# Design review: a minibinder for a Paenibacillus dockerin domain-containing protein

The target is a dockerin domain-containing protein from Paenibacillus.

Target sequence: MIDRIKAVSFKDLNQDGRTDIIIIADYITGVNAHGIERLPVAGIYFQKKDNTYTTLPELDKSINQTGHNRTLQNIIQYVSKQRINM

Starting binder: SKKAKARYDNMKNSVMFLAKAIVKLIQKLQKSGGRDPEKLARQVVNEIYDEMLDKLGPYLSEKEVKKVADKIFELLMELVESLKGGPIPIEWN

In silico complex, binder last:
């Protein structure tokens, strides 16, 4: 269950002159003896020429599995190294 | 496992719908000059609801999908307040 928006960024991530969107949300995964378990989940949305948005599922998976999903800066730095063309 | 993959896909789809809702709301606010954000946020959620039923329905009941939609609306209104200097970090270029 989505719990909160932790951060939103509007930034040209792939340097194509179009503003992209980064979202980090906390997702409630369960409850344990110490309370509610939360997992940060990041998604990146690249703006296309026709002003619609698309995702790269393998990129989102990589960001979330490597733990870069905790801050906007970590995501931005990670993505800058991937040389993504839309 | 199939259960772990299904939970991951559901989580990912839920965040995707939140992102789609945010984009749609921003576009509507730009078009309206920022007028009546609650009405626009409701319209956004209504516009994506059928797709939410389709994508989340294999994992969630209709009541649970409605709860996700209601949560997205709540978060959209929280985002609107954050544009006025609220608690959600928003970074512009």
């Amino acid at each position: 269950m989505i719990d909160r928006i932790k951060a939103v960024s509007f930034k040209d991530l792939n340097q194509d002159g179009r503003t992209d969107i980064i979202i980090i949300a906390d997702y409630i995964t369960g409850v344990n003896a110490h309370g509610i378990e939360r997992l940060p989940v990041a998604g990146i949305y690249f703006q296309k020429k026709d002003n619609t948005y698309t995702t790269l599922p393998e990129l989102d998976k990589s960001i979330n599995q490597t733990g870069h999903n905790r801050t906007l800066q970590n995501i931005i730095q990670y993505v800058s190294k991937q040389r993504i063309n839309m | 496992s199939k259960k772990a993959k299904a939970r991951y896909d559901n989580m990912k789809n839920s965040v995707m719908f939140l992102a789609k809702a945010i984009v749609k709301l921003i576009q509507k606010l730009q078009k309206s000059g920022g007028r009546d954000p609650e009405k626009l946020a409701r319209q956004v959620v209504n516009e994506i609801y059928d797709e939410m039923l389709d994508k989340l329905g294999p994992y969630l009941s209709e009541k649970e999908v409605k709860k996700v939609a209601d949560k997205i609306f709540e978060l959209l209104m929280e985002l609107v307040e954050s544009l006025k200097g609220g608690p959600i970090p928003i970074e512009w270029n």

Every structure and binding effect described here is computed rather than measured.

## Helix 1 and the binder's strand

The first variant puts leucine in place of Asn10 in the binder's helix 1, where the asparagine hydrogen-bonds to target Tyr27. It is a better predicted binder than the starting design and becomes the current lead. Leu10 only grazes Tyr27, so the contacts do not explain the gain, though leucine's stronger preference for a helix may contribute.

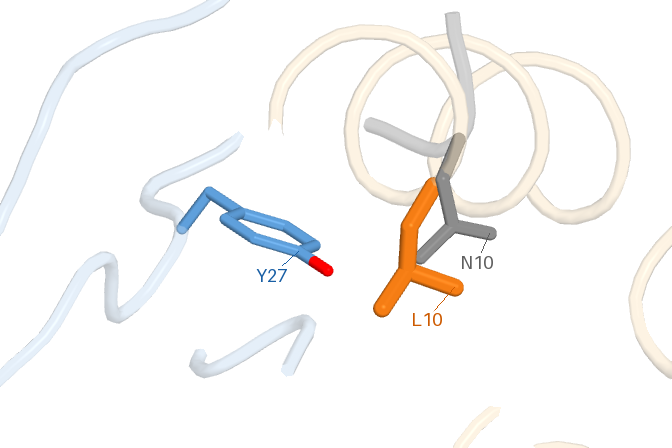
Leucine (orange) in place of binder Asn10 (gray), with target Tyr27 in blue. The close-ups each come from a single predicted structure, whose polar contacts are dashed; the text goes by what most predictions agree on, which may be fewer bonds.

In the binder's strand, Ile90 rests against target Phe10. With leucine in place of Ile90, predicted affinity is about the same, and the current lead stays. Leu90 has no lasting target contact, and binder Pro89 loses touch with target Ala7, which suggests that neither contact is essential.

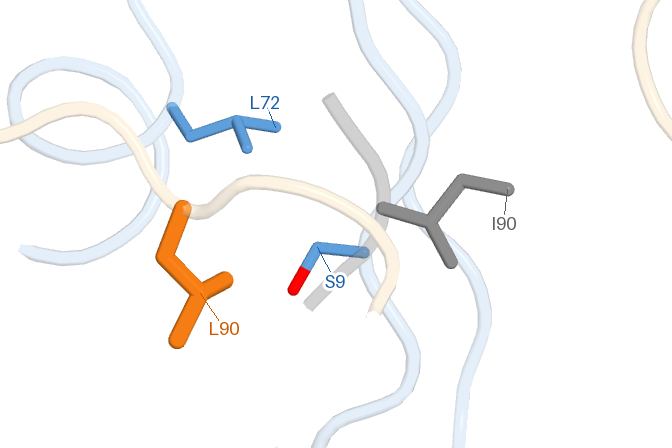
Leucine in place of Ile90, with the old binder laid onto the new pose, near target Ser9 and Leu72.

Two helix 1 swaps come together: arginine in place of Ser14, which touches target Ile2, and tyrosine in place of Ile22, which touches target Ile23. The variant is far inferior by the score and is dropped. Arg14 only brushes target Met1 and Ile2, Tyr22 meets target Val8 and Ile23, and binder Val68 loses target Met1. A charge or a bulky polar ring may fit this nonpolar surface poorly, but neither swap is tested alone.

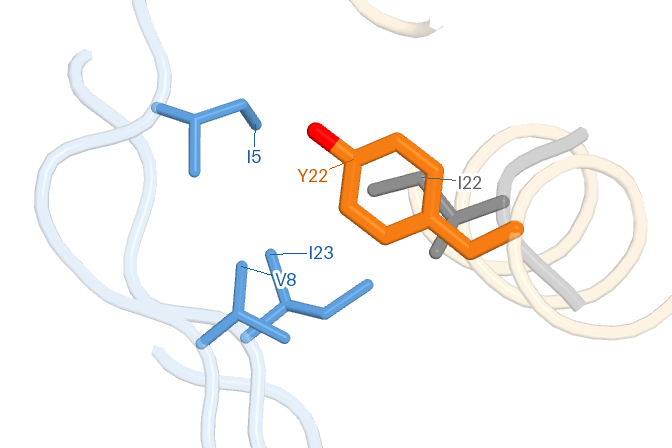
Tyrosine in place of Ile22, with target Ile5, Val8 and Ile23.

## The C-terminal loop and strand

Valine in place of Ile88 shortens a binder loop residue that leans on target Ile5. The variant performs on a par with the current lead in silico and is not kept. Val88 still reaches Ile5, so the missing methyl group appears dispensable.

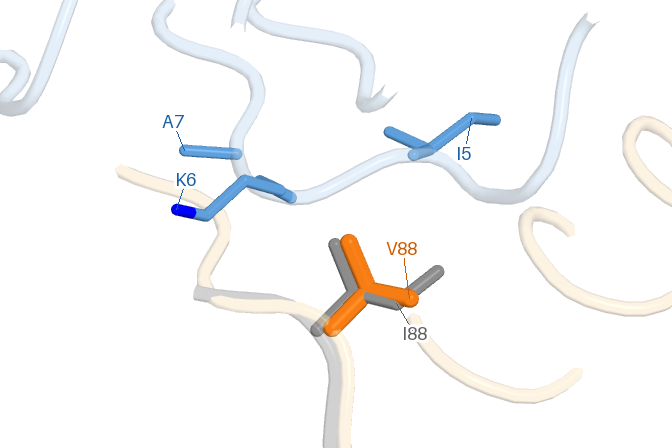
Valine in place of Ile88, beside target Ile5, Lys6 and Ala7.

The binder's terminal Asn93 makes a backbone hydrogen bond with target Phe10 and lies against target Lys11. Histidine in place of Asn93 is expected neither to help nor to hurt, so asparagine stays. Both contacts persist, plausibly because a bond between backbones depends little on the side chain.

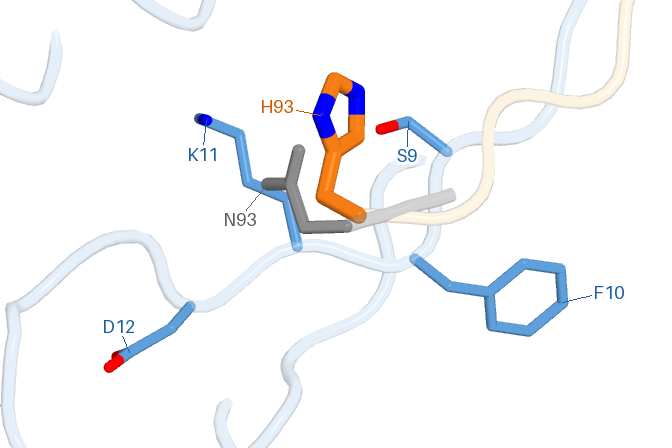
Histidine in place of Asn93, with target Ser9, Phe10, Lys11 and Asp12.

The next variant combines methionine in place of Ser14, the helix 1 neighbor of target Ile2, with tyrosine in place of Glu91. That strand residue pairs its backbone with target Val8 and Phe10 and touches target Ser9 and Leu72. Predicted affinity is lower, and both swaps are discarded. Tyr91 retains those contacts, Met14 adds target Tyr27, and binder Pro89 gains target Lys6, but binder Leu18 loses target Ile2. Methionine may crowd Leu18 aside, although the loss of glutamate could also be responsible.

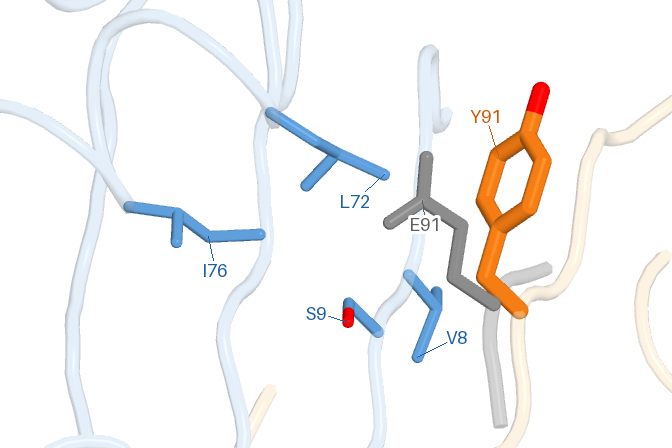
Tyrosine in place of Glu91, with target Val8, Ser9, Leu72 and Ile76.

## Along the three helices

Methionine in place of Ile26 changes a helix 1 residue that sits against target Phe10. The score does not separate this variant from the current lead, which stands. Met26 keeps the Phe10 contact, so either nonpolar side chain seems adequate. A salt bridge also appears between binder Lys12 and target Asp60, without evident net benefit.

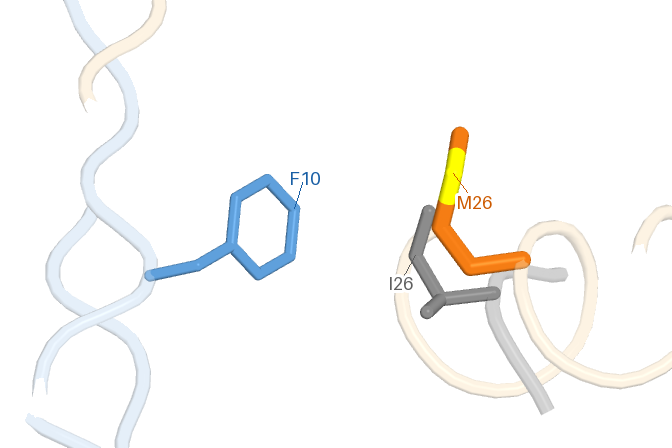
Methionine in place of Ile26, next to target Phe10.

In the current lead, Lys12 of helix 1 has no consistent partner on the target. With tyrosine in place of Lys12, the variant outperforms it in silico by a wide margin and takes over. Tyr12 lies against target Pro57 and Asp60 and hydrogen-bonds to Asp60. One turn away, binder Tyr8 now contacts target Lys61 and Asn64, with a hydrogen bond to the latter. The likely reason is that the interface extends onto a target helix, whose partly polar surface suits a ring tipped with a hydroxyl.

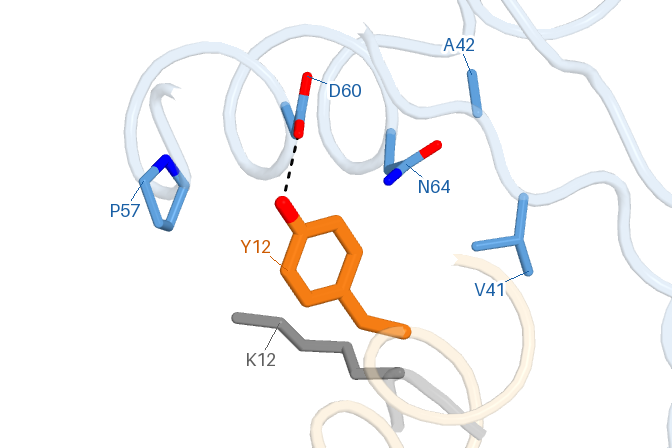
Tyrosine in place of Lys12, with target Val41, Ala42, Pro57, Asp60 and Asn64.

Serine in place of Gly57 alters a site in binder helix 2 that does not engage the target. Predicted affinity holds level, and the swap is left behind. Ser57 finds no partner either, which probably accounts for the result.

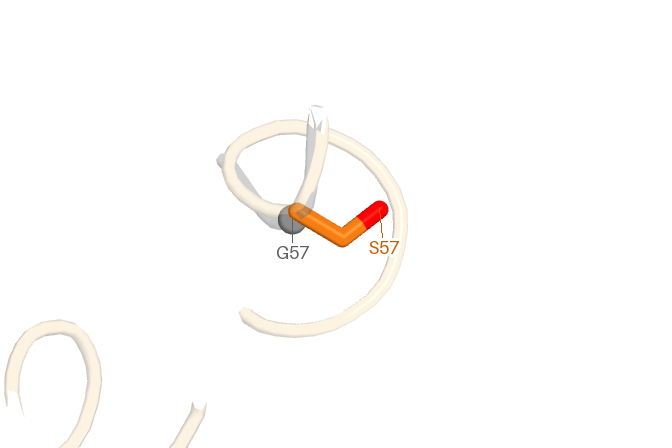
Serine in place of Gly57, with no target residue close enough to draw.

In binder helix 3, Leu79 only skims target Ile5 and Val8. Phenylalanine in place of Leu79 gives a comparable predicted binder and is not adopted. The ring settles against target Val8 and Phe10, and binder Leu75 gains target Ile2. There appears to be room for a larger side chain here, but the added contacts bring no clear advantage.

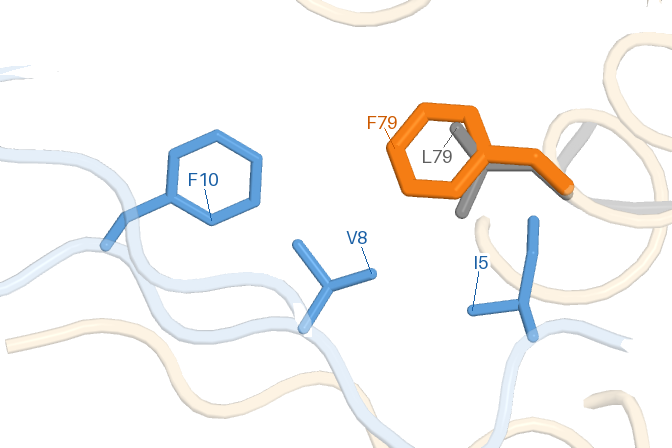
Phenylalanine in place of Leu79, with target Ile5, Val8 and Phe10.

Another variant has methionine in place of Lys24, a helix 1 residue without a regular target contact. It is neither superior nor inferior by the score, so lysine remains. Met24 is similarly unengaged, which may be why little changes. Elsewhere, binder Met16 gains a backbone hydrogen bond to target Tyr45, and binder Lys71 meets target Ile2.

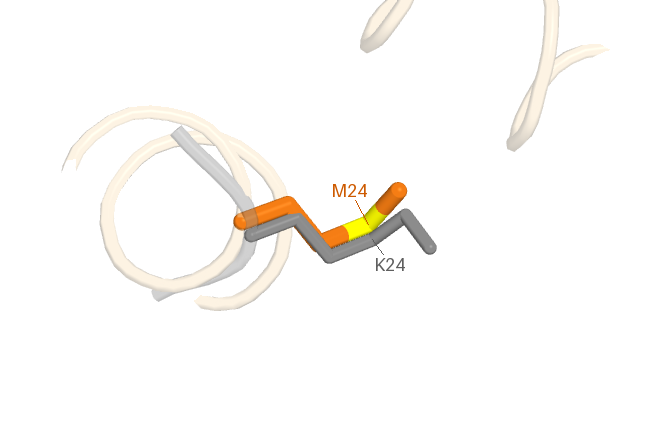
Methionine in place of Lys24, with no target residue near enough to show.

Lys67 in binder helix 3 makes glancing contact with target Met1. Arginine in place of Lys67 leaves predicted affinity essentially unchanged and is not carried forward. Arg67 has the same charge and the same faint contact, so the target probably sees little difference.

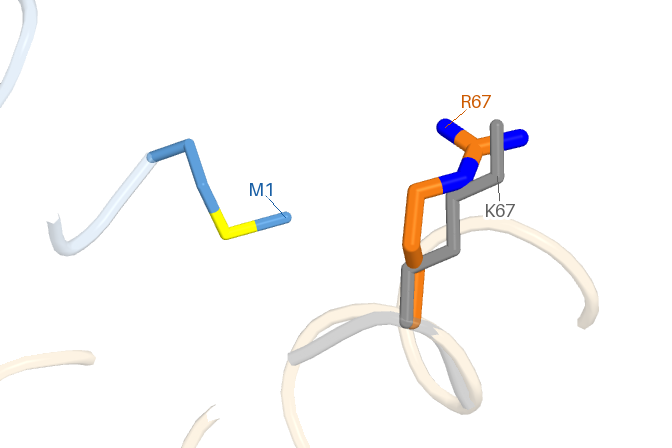
Arginine in place of Lys67, near target Met1.

Glutamate in place of Arg7 reverses a charge early in helix 1, where the arginine just reaches target Thr29. In silico the result is a tie, and the current lead is retained. Glu7 has no persistent contact, while binder Lys71 picks up target Ile2. Charge at this edge seems to matter little.

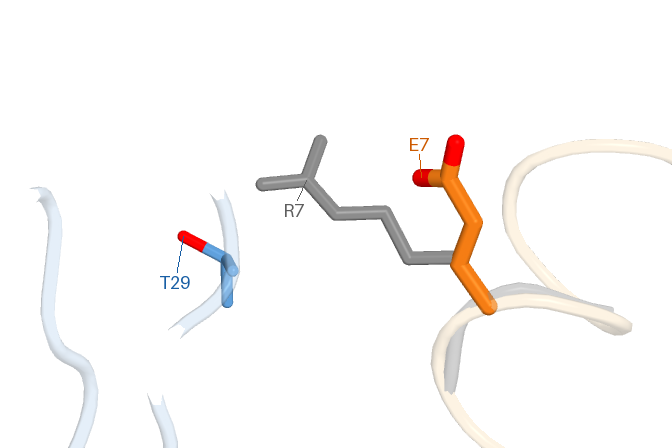
Glutamate in place of Arg7, near target Thr29.

## The target's N-terminal strand and Phe10

One variant pairs arginine in place of Lys71 with glutamate in place of Pro89. Lys71, in helix 3, touches target Asp3 and hydrogen-bonds to its backbone; Pro89, in the loop, touches target Lys6 and shares a backbone hydrogen bond with target Val8. Together the swaps are expected to make little difference, and neither is kept. Arg71 contacts target Met1 and Ile2 and bonds to the backbone of target Ile2 and Asp3. Glu89 trades proline's contacts for target Leu72, binder Leu75 gains target Ile2, and binder Ile90 loses target Phe10. Gains along the helix may offset losses in the tail.

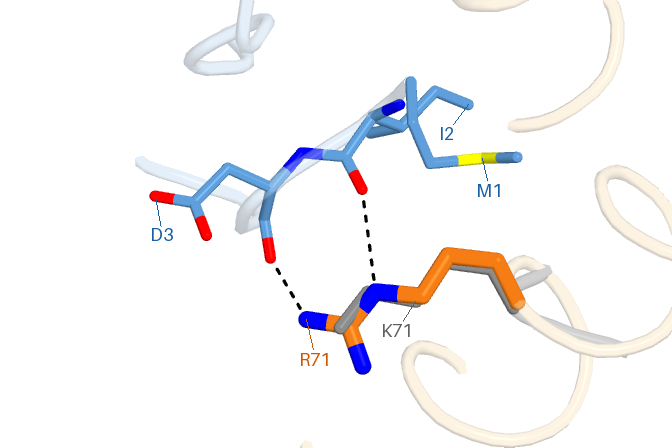
Arginine in place of Lys71, with target Met1, Ile2 and Asp3.

Alanine in place of Leu40, a helix 2 residue with no stable target contact, comes with asparagine in place of Trp92, a strand residue resting on target Phe10. The variant is about equal by the score and is set aside. Ala40 remains unengaged and Asn92 hardly reaches Phe10. Binder Glu91 loses target Ser9, and binder Asn93 loses its backbone bond to Phe10, suggesting that the tip of the tail contributes little.

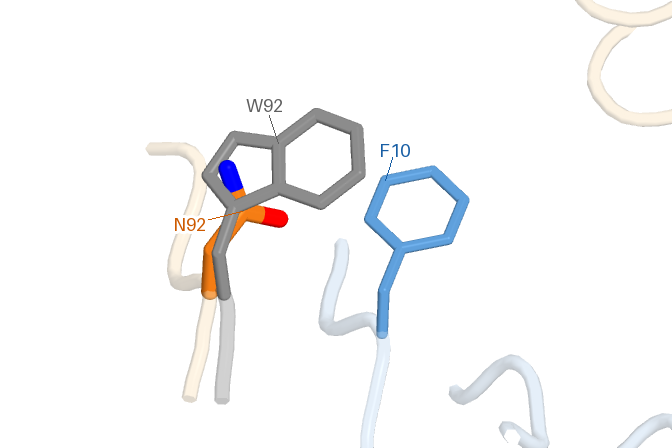
Asparagine in place of Trp92, beside target Phe10.

Glutamate in place of Trp92 puts a charge where the binder's ring meets target Phe10. Predicted affinity is similar, and tryptophan stays. Glu92 holds no target contact, and three other links disappear: binder Ile88 with target Ile5, binder Ile90 with target Phe10, and the backbone bond from binder Pro89 to target Val8. The contacts do not explain why so much loss is tolerated.

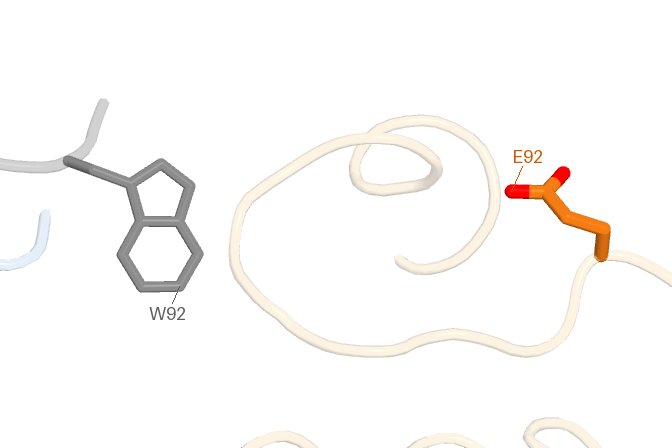
Glutamate in place of Trp92, with the old binder laid onto the new pose and no target residue close enough to draw.

Tyrosine in place of Trp92 offers target Phe10 a smaller aromatic neighbor. This variant matches the current lead in silico without replacing it. Tyr92 preserves the Phe10 contact, but since the asparagine and glutamate variants fare similarly, a ring appears optional here.

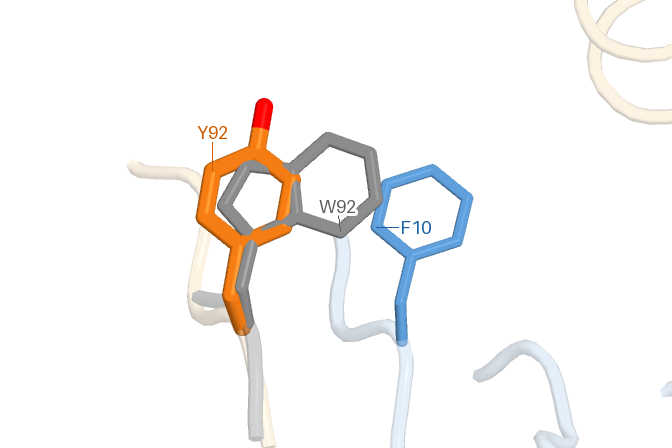
Tyrosine in place of Trp92, beside target Phe10.

## Helices 1 and 3 against the target's strands

The next variant has isoleucine in place of Ala19, which touches target Ile23 from helix 1, and isoleucine in place of Leu79, which skims target Ile5 and Val8 from helix 3. It is superior by the score and becomes the current lead. Ile19 spans target Ile23, Ala42, Gly43 and Tyr45, while Ile79 sits against target Ile5. Binder Tyr12 gains target Val41 and Lys61, including a hydrogen bond to the Lys61 backbone, as binder Tyr8 releases target Lys61 and Asn64. Ile19 plausibly fills nonpolar space that alanine leaves empty, but the credit cannot be divided between the swaps.

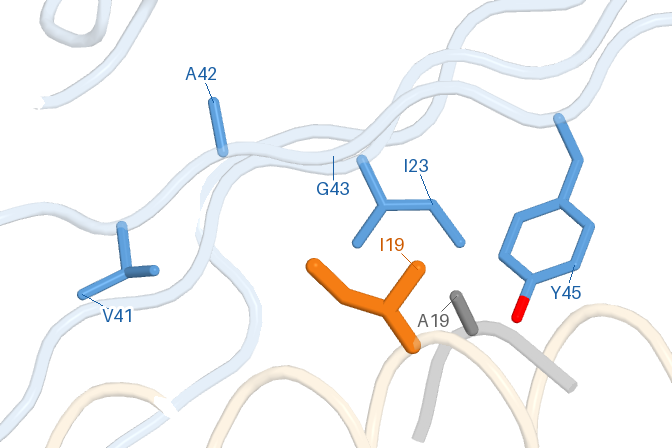
Isoleucine in place of Ala19, with target Ile23, Val41, Ala42, Gly43 and Tyr45.

Arginine in place of Lys71 is then tried alone, at a helix 3 site that now touches target Ile2 and bonds to the backbone of target Asp3. It makes an equivalent predicted binder, so lysine remains. Arg71 hydrogen-bonds to the backbone of both residues, and either long, basic side chain seems to serve.

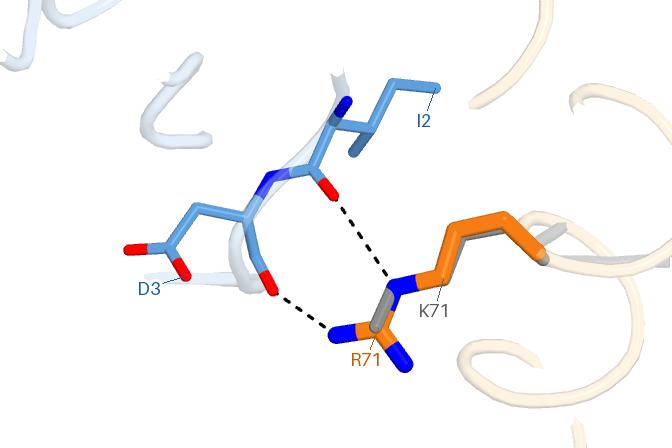
Arginine in place of Lys71, with target Ile2 and Asp3.

## The whole interface

The best design overall carries Leu10, Tyr12, Ile19 and Ile79. Its predicted affinity is far higher than that of the starting binder, and its interface is modelled with confidence.

Final binder: SKKAKARYDLMYNSVMFLIKAIVKLIQKLQKSGGRDPEKLARQVVNEIYDEMLDKLGPYLSEKEVKKVADKIFELLMEIVESLKGGPIPIEWN

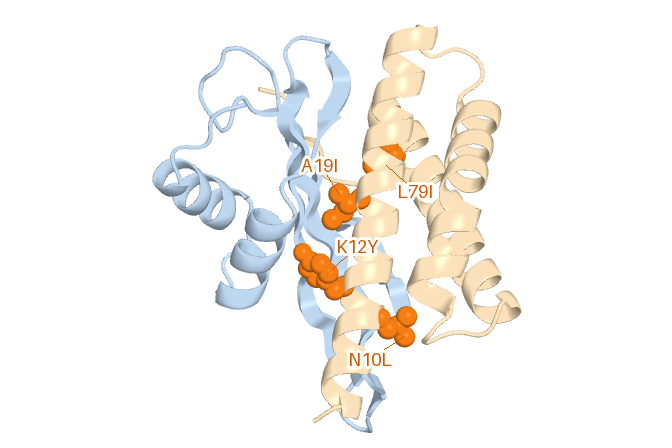
The final complex, with the target in pale blue, the binder in pale orange and the side chains that differ from the start as orange spheres.

The predictions favor a binder that lays a nonpolar helix face across the target's strands. Binder Met11, Val15, Leu18, Ile19, Ile22, Val23 and Ile26 cover a surface that includes target Ile2, Ile5, Phe10, Ile21, Ile23, Tyr27, Val41, Tyr45 and Tyr53. Binder Leu75, Ile79 and Ile88 gather around target Ile5. The clearest single preference is for tyrosine at binder position 12, which offers a ring and a hydrogen bond to the target helix around Asp60 and Lys61. Leucine is favored over asparagine at binder position 10, and isoleucines at 19 and 79 are favored as a pair.

The binder's tail pairs with target Val8 and Phe10 through its backbone, and the swaps tried at binder positions 88, 89, 90, 92 and 93 are tolerated without predicted gain. Binder position 71 accepts lysine or arginine, and the swaps at outlying positions 7, 24, 57 and 67 change little. The combinations to avoid in the binder are Arg14 with Tyr22, and Met14 with Tyr91. Until those swaps are separated, the predictions favor keeping a small residue at 14, an aliphatic one at 22 and glutamate at 91.